# Mutating an antibody Fv against an Erwiniaceae hemolysin

The target is hemolysin from Erwiniaceae, possibly one domain of it: MDKVYYLNKLRNCPSTDILDIVTSYMRKKLPGDDLSSFEGAYDHRKAELIMNETYSEVPSEVWRLVC

The starting Fv, with heavy (HC) and light (LC) chains each numbered sequentially: VH: QVELVQSGAEVKKPGESLKISCKGSGYNFTKVLIGWVRQAPGKGLEWMGIILLKNSKTRYSPSFQGQVTISADKSISTAYLQWSSLKASDTAMYYCARESTTRYSSYMDYWGQGTLVTVSS VL: DIALTQPASVSGSPGQSITISCTGTSSDIISSSYVSWYQQHPGKAPKLMIYEDSKRPSGVSNRFSGSKSGNTASLTISGLQAEDEADYYCSSWGRNTPIEVFGGGTKLTVL

The structures and binding effects described here may be plausible, but all are computed rather than measured.

## HC K57F

What happens when HC K57, in CDR-H2, becomes phenylalanine? Computed binding goes up, making this mutant the running best. Lysine rests only against target M51, whereas the ring reaches target I50, M51 and L65, a nonpolar patch that probably suits it better. Elsewhere, HC T101 gains hydrogen bonds to target S60.

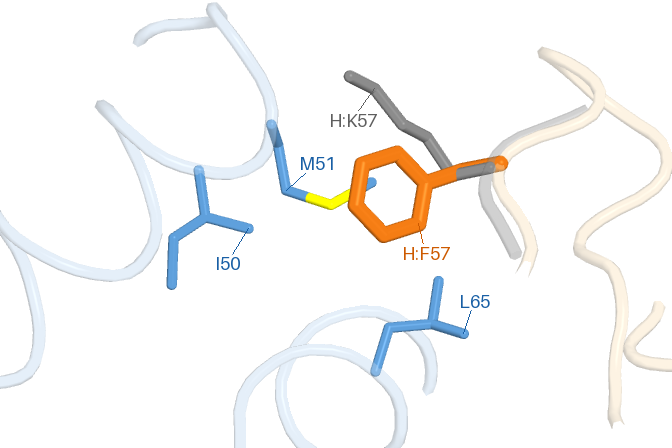
HC K57F, with the old side chain gray, the new one orange, and target I50, M51 and L65 blue. Each close-up shows one of several predicted models, with close polar atoms joined by dashes; the text counts only contacts that most of the models share.

## HC T101K

How does lysine fare in place of HC T101, in CDR-H3? It is strongly disfavored by the calculation. Threonine hydrogen-bonds to target S60 and the E61 backbone while lying against R64. The mutant cannot be placed reliably, perhaps because a long, charged side chain disrupts this close polar fit.

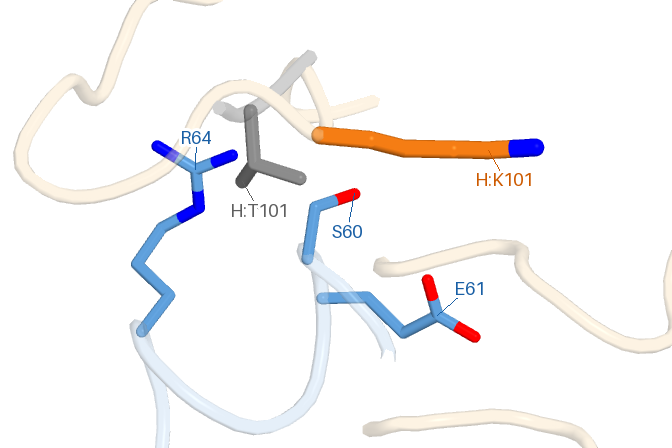
HC T101K beside target S60, E61 and R64.

## LC T97F and LC P98T

What about two neighboring CDR-L3 mutations, LC T97F and P98T? The calculation favors the pair, and both join the running best. LC T97 only grazes target C67, but phenylalanine covers W63, R64 and C67 and adds a backbone hydrogen bond to R64. LC residue 98 keeps its own backbone bond to target R64 and extends its contact from L65 to V66 and C67. The broader coverage seems to outweigh LC W93 losing touch with target R64, though neither mutation can be credited alone.

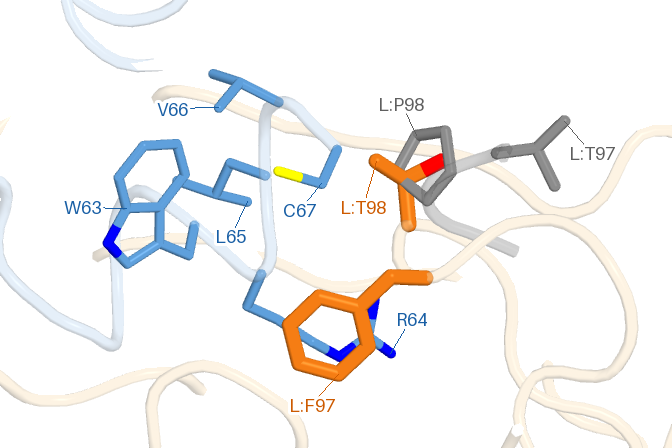
LC T97F and P98T with target W63 through C67.

## HC I50M and HC T101P

What follows from combining HC I50M in CDR-H2 with HC T101P? Computed binding drops sharply, and no dependable pose emerges. HC I50 normally touches target R64. Proline lacks both the hydroxyl and the backbone NH of HC T101, so it probably cannot sustain the bonds to target S60 and E61, but the methionine may also contribute.

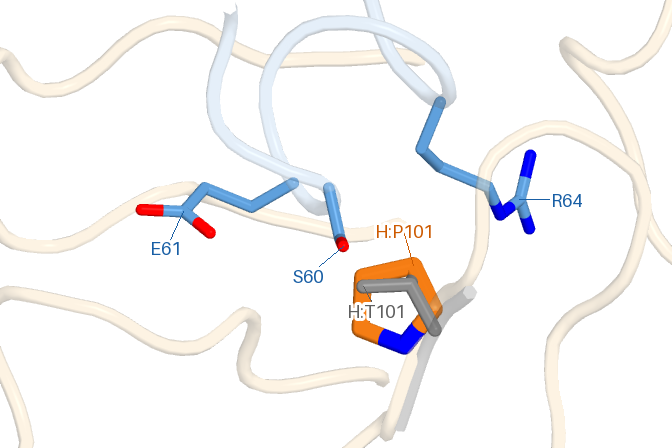
HC T101P near target S60, E61 and R64.

## HC F57Y and LC F97D

Where do HC F57Y and LC F97D take the design? Computed binding goes down. Tyrosine preserves the contacts with target I50, M51 and L65. Aspartate, however, gives up target W63 and R64 and only brushes C67, while LC W93 returns to R64. Loss of the LC ring is the likelier cause, although the mutations are not tested separately.

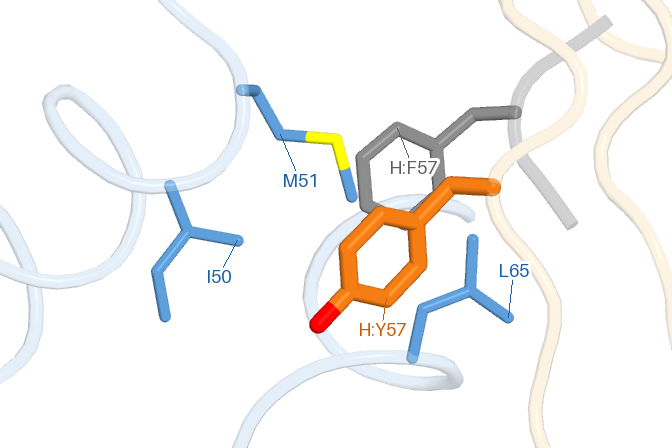
HC F57Y against target I50, M51 and L65.

## HC T101Y and HC R103M

How does CDR-H3 respond to HC T101Y with HC R103M? The calculation strongly disfavors this mutant and finds no convincing placement for it. Tyrosine may be too bulky for threonine's niche beside target S60 and E61. Methionine also replaces the arginine lying against target W63, so either mutation could matter.

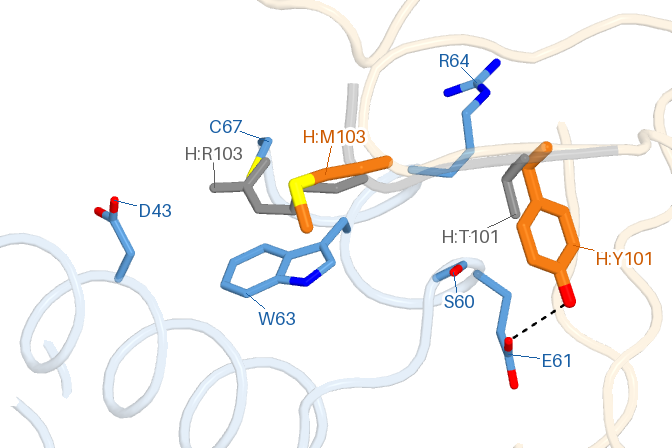
HC T101Y and R103M amid target D43, S60, E61, W63 and R64.

## HC L33F and HC R59S

What if HC L33F in CDR-H1 accompanies HC R59S in CDR-H2? Computed binding falls steeply, leaving the pose uncertain. In the running best, HC L33 nestles against target E61, R64 and L65, and HC R59 hydrogen-bonds to the backbone of target L65. A ring might crowd the first site, and serine might not reach the second.

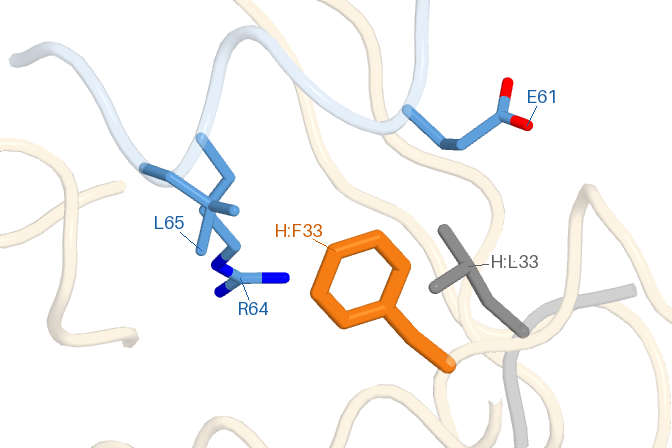
HC L33F facing target E61, R64 and L65.

## LC T98V

What does LC T98V, which trades a hydroxyl for a methyl, do? Computed binding is essentially unchanged, and threonine stays. Valine loses contact with target V66 but retains L65, C67 and the hydrogen bond to R64. That bond comes from the LC backbone, which may explain why the hydroxyl is dispensable.

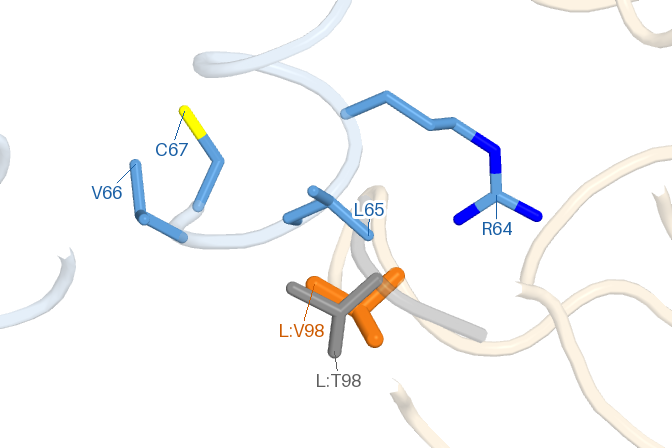
LC T98V alongside target R64 through C67.

## HC F57K and LC T98V

And if LC T98V comes with HC F57K? This mutant is heavily disfavored by the calculation. Lysine hydrogen-bonds to the backbone of target I50 and touches L65, but no longer packs against I50 or M51. Valine holds the existing contacts, while neighboring LC F97 loses target C67 and its bond to R64. Since valine alone is neutral, losing the HC ring probably drives the decline.

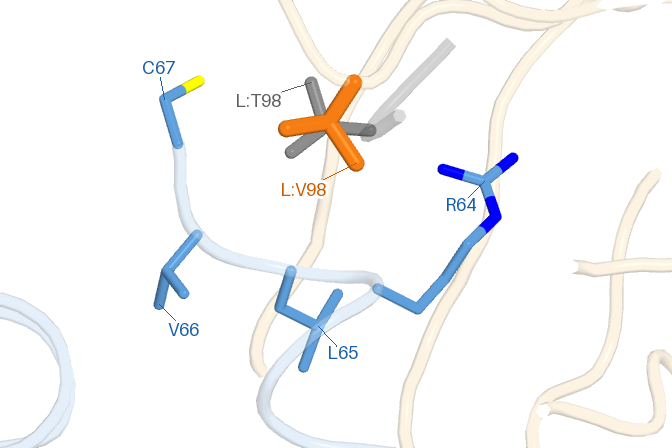
LC T98V with target R64, L65, V66 and C67.

## HC S106Q

What comes of lengthening HC S106, in CDR-H3, to glutamine? Computed binding goes down a long way. Glutamine keeps serine's hydrogen bond to target R64 and even adds packing there, but HC T101 loses hydrogen bonds to target S60 and the E61 backbone. The larger residue apparently gains contact at its neighbor's expense.

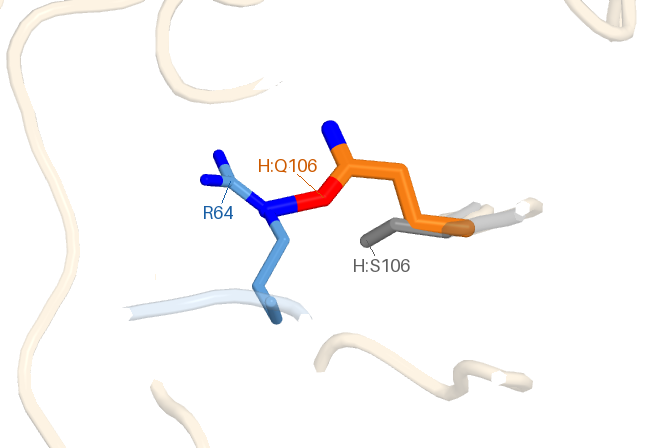
HC S106Q next to target R64.

## HC L33H

How does histidine compare with HC L33? The calculation disfavors it by a wide margin and gives no trustworthy pose. Leucine offers a nonpolar surface to target L65 and the carbon stems of E61 and R64. A rigid, polar ring may match this spot in neither shape nor chemistry.

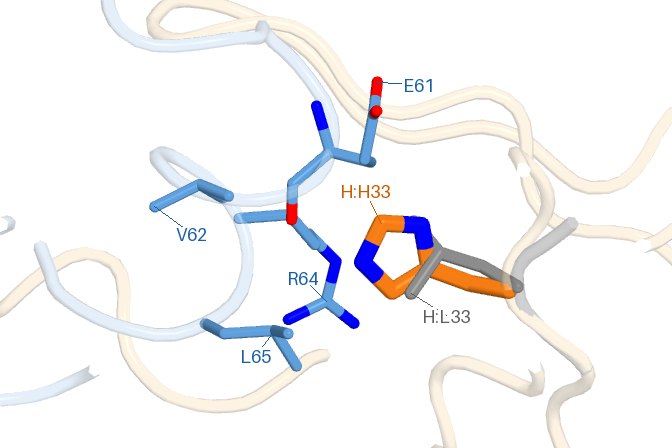
HC L33H laid onto the earlier design's pose, with target E61, V62, R64 and L65.

## HC R103L

What is the effect of HC R103L? Computed binding declines. Arginine lies against target W63, whereas leucine only skims S60 and W63. The shorter, branched side chain probably cannot reproduce the way arginine's long stem and flat, charged tip meet an aromatic ring.

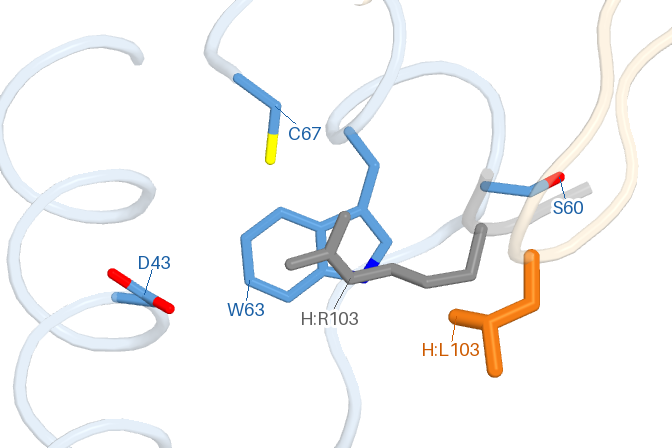
HC R103L among target D43, S60, W63 and C67.

## HC Y107W

What happens when HC Y107, in CDR-H3, becomes tryptophan? The mutant is favored by the calculation and becomes the running best. Neither residue touches the target consistently, so the contacts do not explain the gain. The larger ring might support the loop, but that is conjecture.

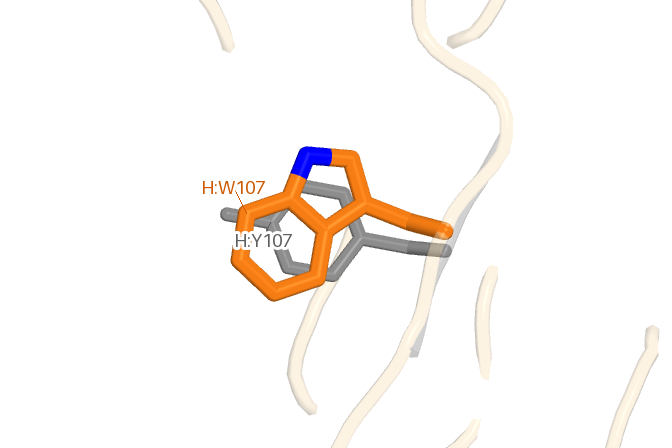
HC Y107W, with no target residue near enough to draw.

## LC G94L

How does LC G94L, in CDR-L3, turn out? Computed binding stays about level, and glycine is retained. Neither residue has a lasting target contact, but the neighbors trade roles: LC W93 picks up target W63, R64 and C67 as LC F97 lets go of target W63 and R64. These shifts may roughly cancel.

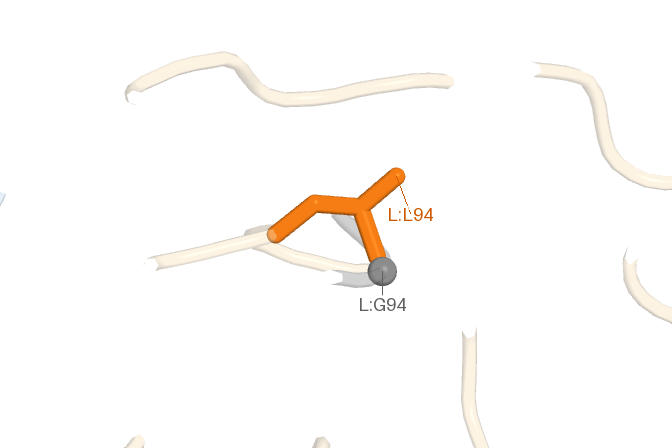
LC G94L, with no target residue within drawing distance.

## HC E99H

What if HC E99, in CDR-H3, becomes histidine? Computed binding goes down. Glutamate forms a salt bridge with target R64, which histidine scarcely reaches, and HC R59 also stops packing against target L65. Removing a negative partner for the target's arginine is the simplest explanation.

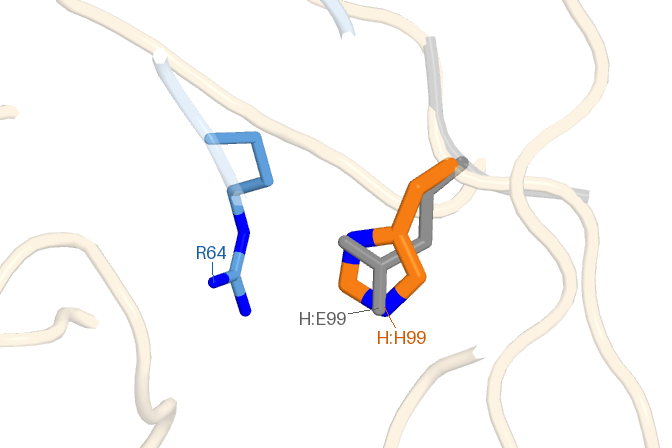
HC E99H beside target R64.

## HC F57K and LC T98P

What results from restoring two starting residues through HC F57K and LC T98P? The calculation disfavors the pair. Lysine touches only target M51, and proline merely grazes C67. LC residues 97 and 98 lose their backbone bonds to target R64, as does HC T101 to target S60. New contacts from HC R59 and LC W93 apparently fail to compensate.

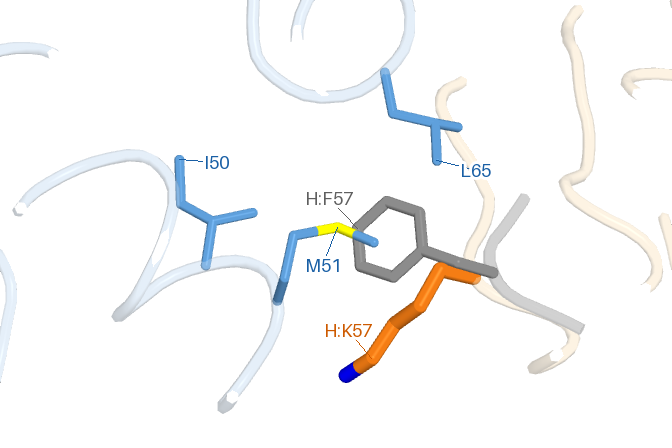
HC F57K near target I50, M51 and L65.

## HC F57K and LC F97S

How does HC F57K fare with LC F97S instead? Computed binding falls. Lysine again reaches only target M51, and serine gives up W63 and R64, keeping a faint contact with C67. HC R103 gains a salt bridge to target D43 and LC W93 meets target R64, but these seem not to replace the two rings.

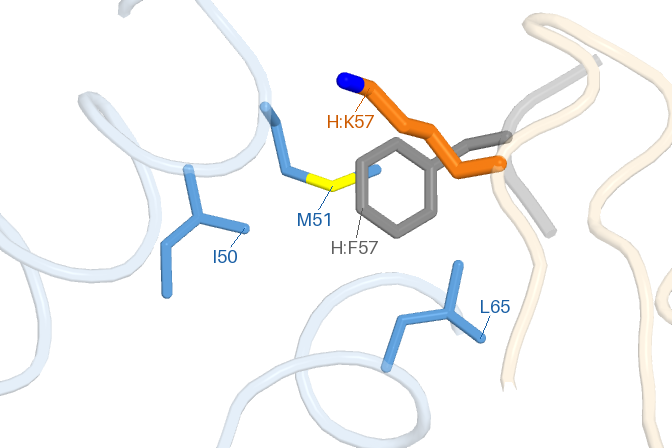
HC F57K facing target I50, M51 and L65.

## HC R103W

What does tryptophan do in place of HC R103? It is strongly disfavored by the calculation. Both side chains lie against target W63, and the only contact lost is between HC K31 and target E61. That hardly explains so large a drop, though arginine's charge or flexibility may matter.

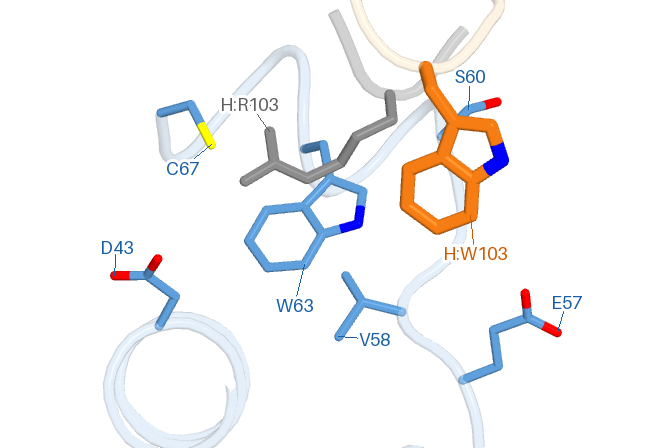
HC R103W surrounded by target D43, S60, W63 and C67.

## What this target wants from a binder

The overall best design carries HC K57F, HC Y107W, LC T97F and LC P98T. Its computed binding is far above that of the start, and its interface is predicted with moderate confidence.

Its sequence is: VH: QVELVQSGAEVKKPGESLKISCKGSGYNFTKVLIGWVRQAPGKGLEWMGIILLKNSFTRYSPSFQGQVTISADKSISTAYLQWSSLKASDTAMYYCARESTTRYSSWMDYWGQGTLVTVSS VL: DIALTQPASVSGSPGQSITISCTGTSSDIISSSYVSWYQQHPGKAPKLMIYEDSKRPSGVSNRFSGSKSGNTASLTISGLQAEDEADYYCSSWGRNFTIEVFGGGTKLTVL

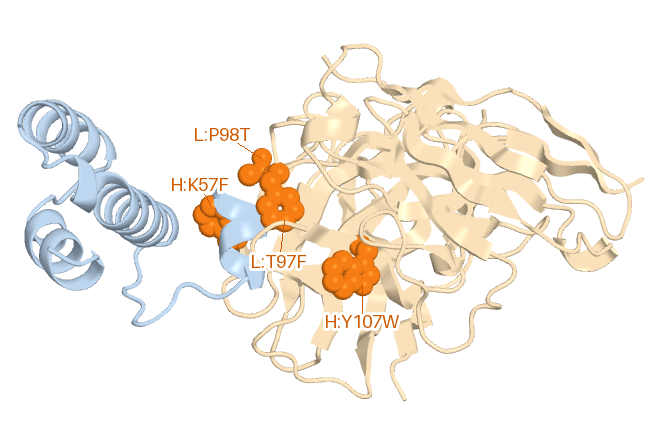
The whole final complex, with the target pale blue, the binder pale orange, and side chains that differ from the start as orange spheres.

The predictions favor surrounding target R64 with acidic partners at HC E99 and LC E100, a small hydrogen-bonding residue at HC S106, and backbone bonds from LC residues 97 and 98. They also favor aromatic rings on either side, with HC F57 on target I50, M51 and L65, and LC F97 on target W63, R64 and C67. Threonine and valine serve about equally at LC 98.

On the HC, the calculation prefers nonpolar leucine at 33, compact threonine at 101 to bond with target S60 and E61, arginine at 103 against target W63, and tryptophan at 107, apparently for indirect reasons. It argues against enlarging HC L33, T101 or S106, removing the charge of HC E99 or R103, and exchanging the two phenylalanines for charged or small polar residues.